Scientist: The target is a DUF4387 domain-containing protein from Pseudomonas, possibly just one domain of it. The site spans a surface of β-strands and a neighboring helix, and the design is an 82-residue helical minibinder.

Target sequence: MTQLSELCSLIRSKNAGPFMLTFDLMFTSAEHYQRARRTQPITRELIARIYRQKEEDITLVYHDEAQAIKISFPRPVFQGELNDSDCYGGQQYVPLMSIMVAE

Starting binder: GEKEEFMEDLKRAMRGYANEKVYEIVIEIFEKIADEDEDLSDYEFAKRLAKEIKEKFKDASDDDKEVLRRIVYVIEFLLDLV

Predicted structure:
């Protein structure tokens, strides 16, 4: 078992337009990407649990050519409509860093 | 700025496979384009960067071409174009 952050050369999050939060996970090597692709430690079910989203709202794509994973879902916004403390979305990736990857 | 932040993310994404010479060339091209036309959209910037990278290395070895092809694809991925 290895933490996801140890296999990635870049983990970042950003707002994609006004309504979406997007995460990019780039792997250090083809071997590390294929390990994540094979073992699939990242699932829509897990992301839904971590970020309190419906699974149906989550886009999860394993991009073989980029050796990368892209995750997207709607930005959570509280009723009454004030921006959260991370209005740029740049720190939302932290819960992903410690996901364990088999093998 | 935003272009500098993108460049830092690109450097991190390439860390596992780009050698120092390829790094320096990509950074030089990125800075040239950024200096020449600050009005380019992210899409237009990525296309121009990919084009200039391909031109710089059109006579490169097959191994270097493969690294450069991957850098182009990573740029497009980071810009949500793929």
């Amino acid at each position: 078992m290895t933490q996801l952050s140890e296999l990635c050369s870049l983990i970042r999050s950003k707002n994609a337009g006004p309504f979406m939060l997007t995460f990019d996970l780039m792997f250090t090597s083809a071997e590390h990407y294929q390990r994540a692709r094979r073992t699939q430690p990242i699932t829509r079910e897990l992301i839904a649990r971590i970020y309190r989203q419906k699974e149906e709202d989550i886009t999860l794509v394993y991009h073989d050519e980029a050796q990368a994973i892209k995750i997207s879902f709607p930005r959570p916004v509280f009723q009454g409509e004030l921006n959260d403390s991370d209005c740029y979305g740049g720190q939302q990736y932290v819960p992903l860093m410690s996901i364990m990857v088999a093998e | 700025g935003e272009k500098e932040e993108f460049m830092e993310d690109l450097k991190r994404a390439m860390r596992g496979y780009a050698n120092e010479k390829v790094y320096e060339i990509v950074i030089e091209i990125f800075e040239k384009i950024a200096d020449e036309d600050e009005d380019l959209s992210d899409y237009e910037f990525a296309k121009r960067l990919a084009k200039e990278i391909k031109e710089k290395f059109k006579d490169a070895s097959d191994d270097d071409k493969e690294v450069l092809r991957r850098i182009v694809y990573v740029i497009e991925f980071l810009l949500d174009l793929v």

Colleague: Every structure and outcome here is computed, not measured, with effects judged by comparing modelled interfaces. Each variant is set against the reference, the best design so far, which is initially the starting binder.

Scientist: What does the binder change Lys51Asp do? Lys51, in helix 3, has no steady contact with the target.

Colleague: It is predicted to be harmless, and the reference stays. Asp51 also lacks steady contacts, which probably explains why reversing the charge matters so little.

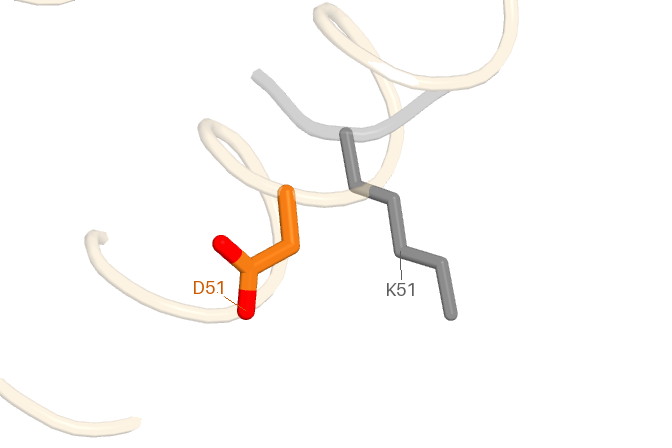
Lys51Asp, with no target residue near enough to draw; close-ups show old side chains in gray, new ones in orange and target residues in blue. Here and below, any dashes link polar atoms that lie close in one sampled model; the text counts only contacts that most of the models share.

Scientist: And Gly1Ser? The binder's first residue makes no lasting contact either.

Colleague: The calculation is indifferent to it. Ser1 likewise stays clear of the target, and we keep glycine.

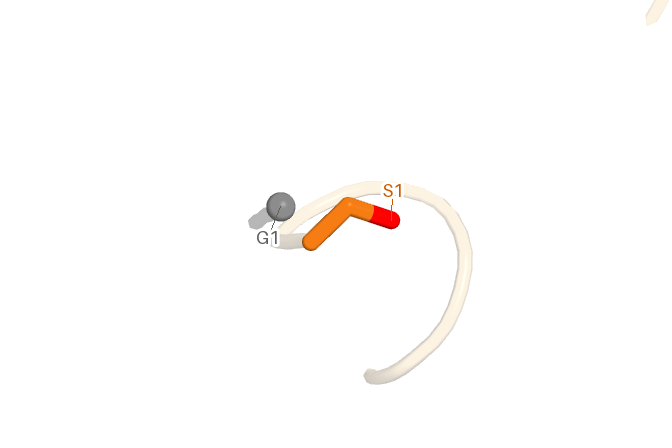
Gly1Ser, with no target residue close enough to show.

Scientist: How about Asp42Asn, at a helix 3 position off the interface?

Colleague: That is computed to be neutral and is not adopted. Asn42 finds no partner, and although binder Phe77 now touches target Ile69, no advantage follows.

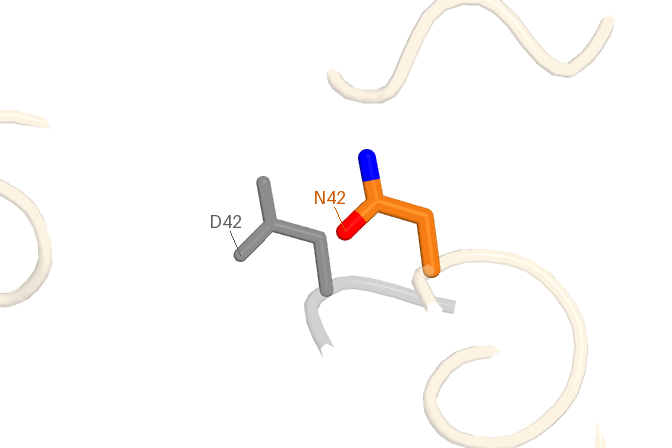
Asp42Asn, with no target residue within drawing range.

Scientist: What about Leu78Asp? In helix 4, Leu78 packs against target Arg12, and its backbone hydrogen-bonds to target Arg12 and Lys14.

Colleague: A large predicted loss, with no reliable placement on the target. Aspartate might seem to suit those positive neighbors, but the position probably needs leucine's nonpolar bulk.

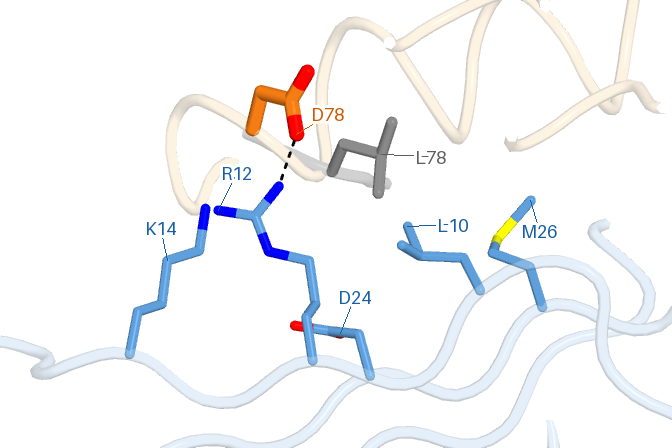
Leu78Asp with target Leu10, Arg12, Lys14, Asp24 and Met26.

Scientist: Suppose Asp9Ile, Arg70Asn and Leu78Val come together. Asp9 touches target Leu10 and forms a salt bridge with target Arg12, Arg70 hydrogen-bonds to target Gln67, and Leu78 rests against target Arg12.

Colleague: The calculation strongly disfavors the set and finds no convincing complex. Removing a charge pair and shortening two contacting side chains could all contribute, so no single change takes the blame.

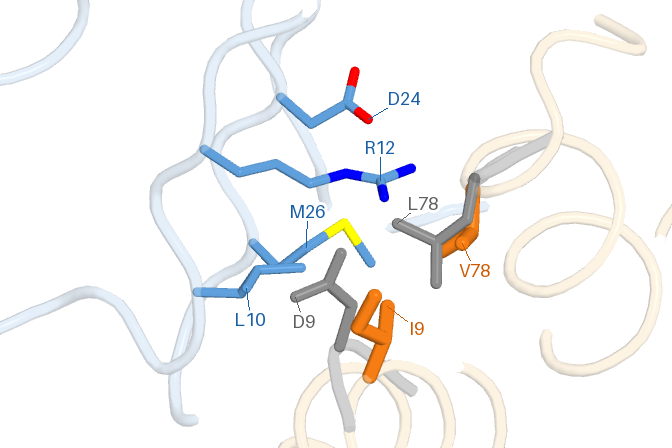
Leu78Val and Asp9Ile with target Leu10, Arg12, Asp24 and Met26.

Scientist: And Tyr73Ala? That tyrosine lies against Glu65 and Ala66 in the target's helix.

Colleague: It is predicted to be harmless, though tyrosine stays. Alanine still touches both, suggesting the ring is dispensable. Binder Arg69 loses its salt bridge to target Glu65, while binder Phe77 and Val82 pick up target Ile69 and His63, respectively.

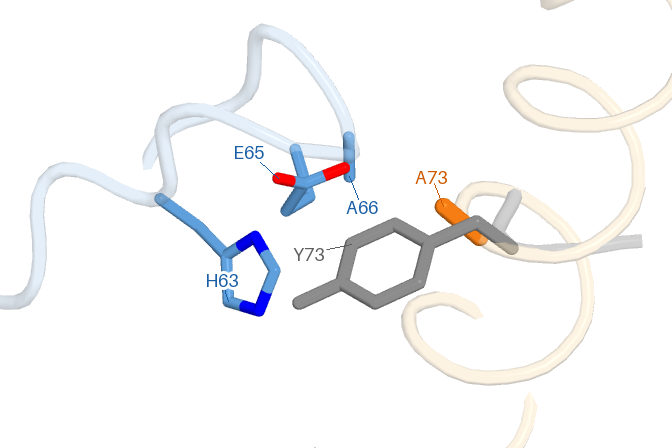
Tyr73Ala with target His63, Glu65 and Ala66.

Scientist: Consider Arg12Leu, Ala13Ser and Phe77Asp. Binder Arg12 touches target Leu10, with a backbone hydrogen bond to target Ser9. Ala13 meets target Met26, and Phe77 nestles among the target's Asp24, Met26, His63, Ala66, Ala68 and Lys70.

Colleague: Together they are computed to be very unfavorable, leaving the binder's position uncertain. Putting a negative charge near target Asp24 in place of a well-packed ring is a plausible cause, but it isn't isolated.

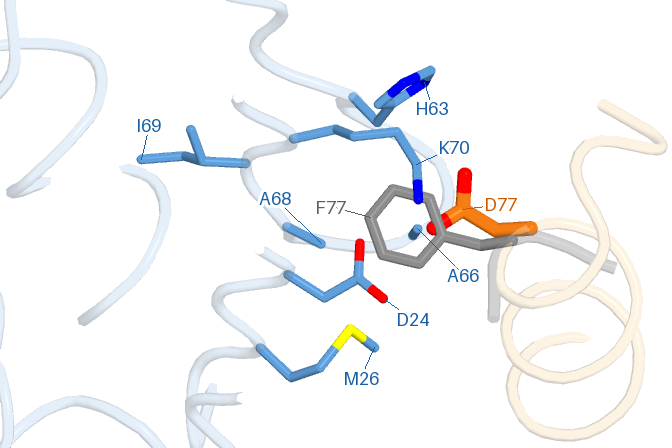
Phe77Asp, overlaid on the reference pose, with target Asp24, Met26, His63, Ala66, Ala68, Ile69 and Lys70.

Scientist: What does Phe77Asn do alone, replacing the ring in that same pocket?

Colleague: It is predicted to be very harmful, again without a dependable pose. Even an uncharged polar residue fares badly, which suggests the pocket needs hydrophobic filling.

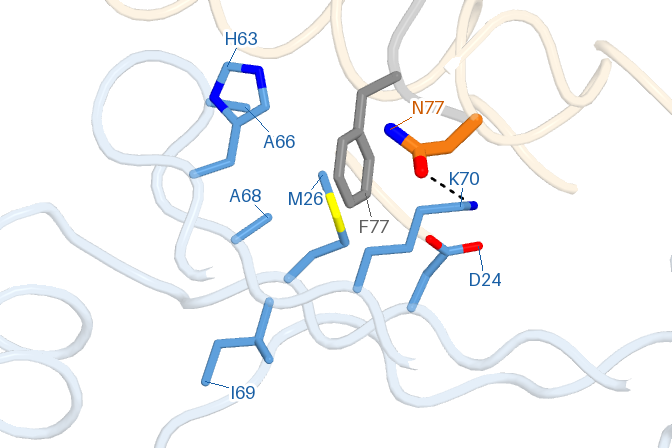
Phe77Asn with target Asp24, Met26, His63, Ala66, Ala68, Ile69 and Lys70.

Scientist: How do Gly16Pro, Val72Ile and Val74Arg fare together? Gly16, in a loop, grazes target Thr28. Val72 has no steady contact, and Val74 packs against target Met26.

Colleague: They bring a predicted gain and form the new reference. Pro16 settles against target Ser9 and Thr28, while Ile72 remains off the interface. Arg74 keeps the Met26 contact, adds target Ala66, and hydrogen-bonds to target Ser9 and the backbones of target Phe27 and Ala66. Arginine can pack with its long stem while its tip donates hydrogen bonds, and proline may stiffen the loop, but the credit can't be divided.

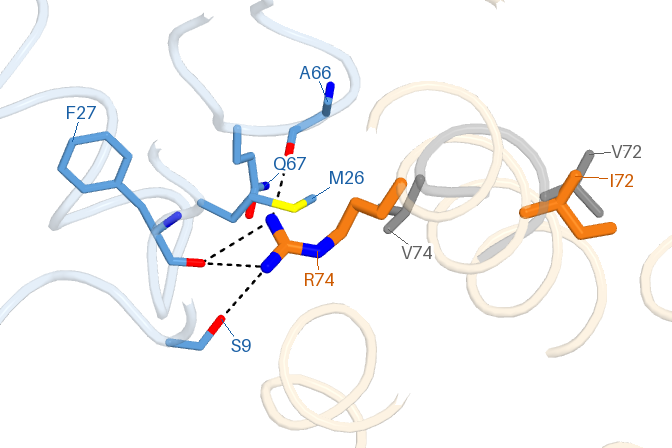
Val74Arg and Val72Ile with target Ser9, Met26, Phe27, Ala66 and Gln67.

Scientist: What about Tyr17Ile, in the same loop? The tyrosine only brushes target Gln67.

Colleague: The calculation favors it, so it joins the reference. Ile17 makes only glancing contact with target Thr28, which hardly explains the gain. The effect may be indirect: binder Arg70 gains a salt bridge and a backbone-directed hydrogen bond to target Glu65, and packs against target Gln67, though Arg74 loses its bond to target Ser9.

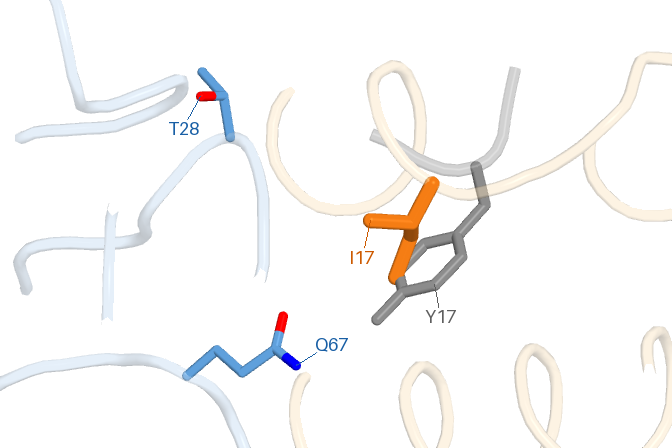
Tyr17Ile with target Thr28 and Gln67.

Scientist: And Phe77Ile? Here the ring touches target Asp24, Met26, His63, Ala66, Ala68, Ile69 and Lys70, and the residue's backbone hydrogen-bonds to that lysine.

Colleague: This is predicted to be helpful and is carried forward. Ile77 keeps the hydrogen bond but packs only against Asp24, Met26 and His63. Binder Tyr73 now reaches His63 too, while Arg70 loses its salt bridge to target Glu65. The contacts don't readily explain the gain; perhaps a compact hydrophobic residue seats the helix better while providing the nonpolar surface that asparagine lacks.

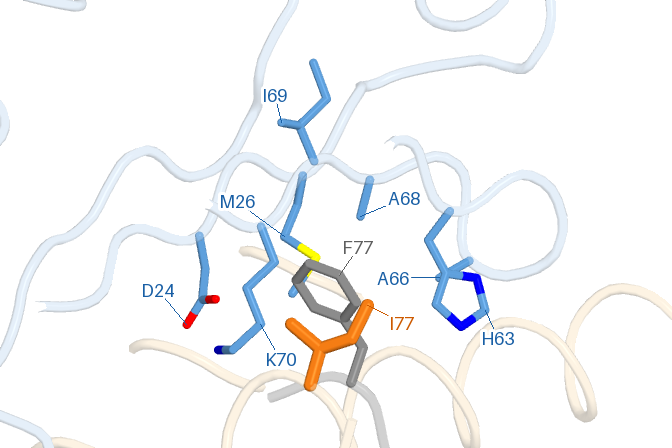
Phe77Ile with target Asp24, Met26, His63, Ala66, Ala68, Ile69 and Lys70.

Scientist: Take Asp9Tyr, Arg12Tyr and Tyr73Asp. Asp9 pairs with target Arg12, binder Arg12 bonds to target Ser9, and both touch target Leu10. Tyr73 covers target His63, Glu65 and Ala66.

Colleague: That combination is computed to be unfavorable. Tyr9 packs against target Leu10 and Arg12 without the salt bridge, Tyr12 preserves the old contacts, and Asp73 loses touch with Glu65. The missing charge pair or repulsion from Glu65 could be responsible.

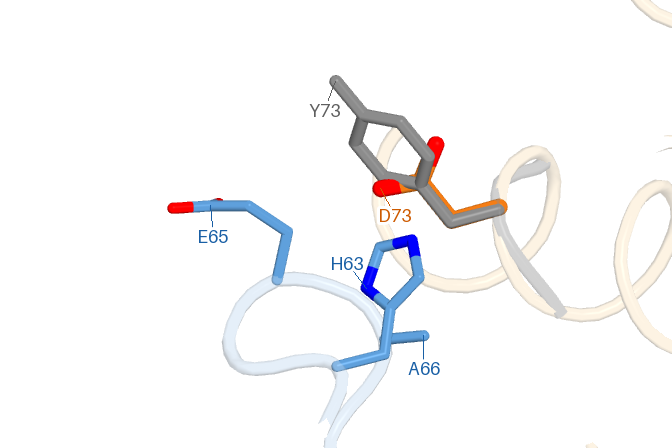
Tyr73Asp with target His63, Glu65 and Ala66.

Scientist: What about Arg12Gln alone, at the binder position touching target Ser9 and Leu10?

Colleague: Neither a predicted gain nor a loss, so arginine stays. Glutamine keeps the Leu10 packing and the Ser9 hydrogen bond. That bond uses the binder's backbone, so the charge seems unnecessary.

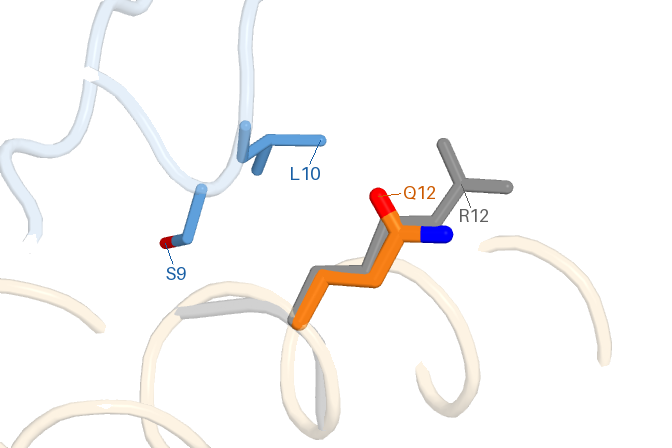
Arg12Gln with target Ser9 and Leu10.

Scientist: And Lys11Arg, Asp59Asn and Arg74Asn? Lys11 and Asp59 have no steady contacts. Arg74 packs against target Met26 and Ala66 and now bonds to the target backbone at Phe27, Ala66 and Gln67.

Colleague: The set is strongly disfavored by the calculation. Arg11 and Asn59 stay off the interface. Asn74 retains the Met26 contact but bonds only to Ala66. Binder Arg12 loses its bond to target Ser9, and Arg70 loses its Glu65 bond and Ala66 packing. Asparagine's shorter reach is the likeliest cause, though not an isolated one.

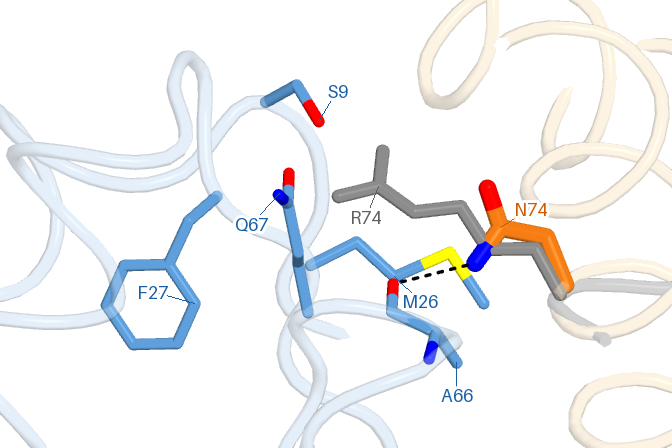
Arg74Asn with target Ser9, Met26, Phe27, Ala66 and Gln67.

Scientist: How about Arg12Tyr, Pro16Leu and Arg74Phe? Binder Arg12 meets target Ser9 and Leu10, Pro16 lies against target Ser9 and Thr28, and Arg74 makes those bonds to the target backbone.

Colleague: They are predicted to be very harmful, and no trustworthy arrangement emerges. Phenylalanine's ring cannot replace arginine's hydrogen bonds, and leucine may loosen the loop, but their effects can't be separated.

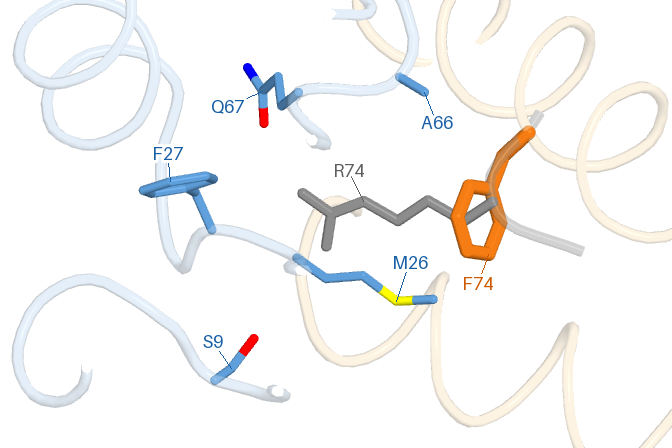
Arg74Phe with target Ser9, Met26, Phe27, Ala66 and Gln67.

Scientist: And Arg70Tyr, Arg74Leu and Val82Thr? Arg70 packs against target Ala66 and Gln67, bonding to Gln67 and the target's Glu65 backbone. Arg74 spans target Met26 and Ala66, and Val82 skims target His63 and Lys70.

Colleague: The result is a large predicted loss, with the binder's placement unresolved. Replacing both arginines probably strips away much of the hydrogen bonding around the target's helix, although no change is singled out.

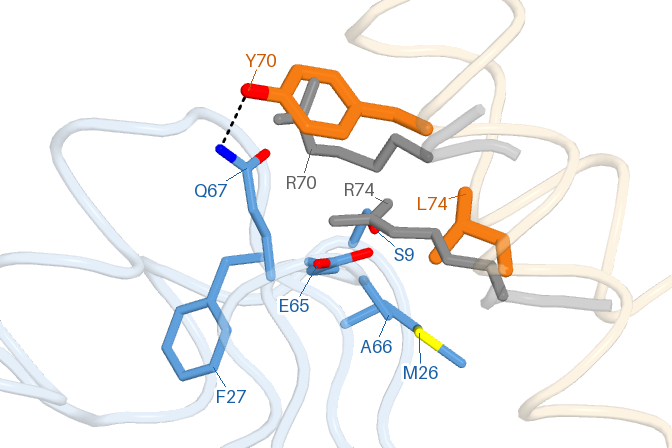
Arg70Tyr and Arg74Leu with target Ser9, Met26, Phe27, Glu65, Ala66 and Gln67.

Scientist: What does Leu78Ile do? Leu78 now packs against target Arg12 and Met26, with a backbone hydrogen bond to that arginine.

Colleague: It is computed to be unfavorable. Ile78 keeps the bond and the Met26 contact, but packs against target Leu10 instead of target Arg12. The two side chains are isomers, so shape seems to matter as well as hydrophobicity.

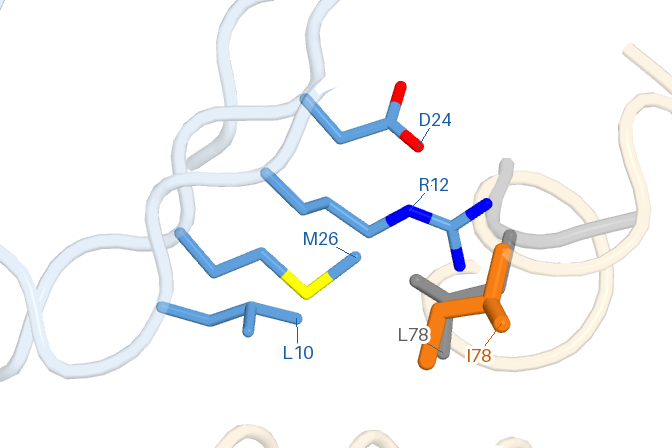
Leu78Ile with target Leu10, Arg12, Asp24 and Met26.

Scientist: And Leu78Ser, replacing the same leucine between target Arg12 and Met26?

Colleague: The calculation disfavors it heavily and yields no credible pose. Serine is small and polar, and probably leaves that surface uncovered.

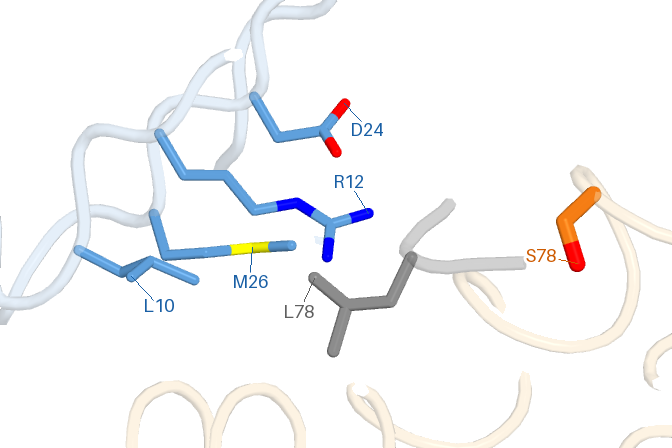
Leu78Ser, overlaid on the reference pose, with target Leu10, Arg12, Asp24 and Met26.

Scientist: Which design is best overall?

Colleague: The one carrying Gly16Pro, Tyr17Ile, Val72Ile, Val74Arg and Phe77Ile. It is predicted to be far better than the start, with a confidently modelled interface.

Its sequence: GEKEEFMEDLKRAMRPIANEKVYEIVIEIFEKIADEDEDLSDYEFAKRLAKEIKEKFKDASDDDKEVLRRIIYRIEILLDLV

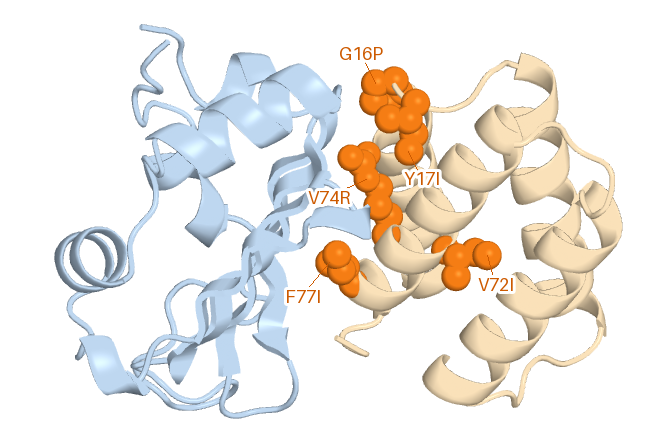
The final complex, with the target pale blue, the binder pale orange and side chains that differ from the start as orange spheres.

Scientist: So what does this target want from a binder?

Colleague: The predictions favor hydrophobic residues from helix 4 around target Met26: isoleucine over phenylalanine at binder position 77, and leucine over isoleucine at 78. They also favor isoleucine over tyrosine at loop position 17.

On evidence from combined changes, they favor long hydrogen-bond donors, Arg70 and Arg74, beside the target's helix, Pro16 against target Ser9 and Thr28, and Asp9 paired with target Arg12. Binder Asp80 forms modelled salt bridges with target Lys14 and Lys70, but no variant probes it.

Binder position 12 tolerates glutamine, and 73 tolerates alanine in the starting design. Above all, the predictions argue against small polar or acidic side chains at 77 and 78, and, less certainly, against giving up Arg74.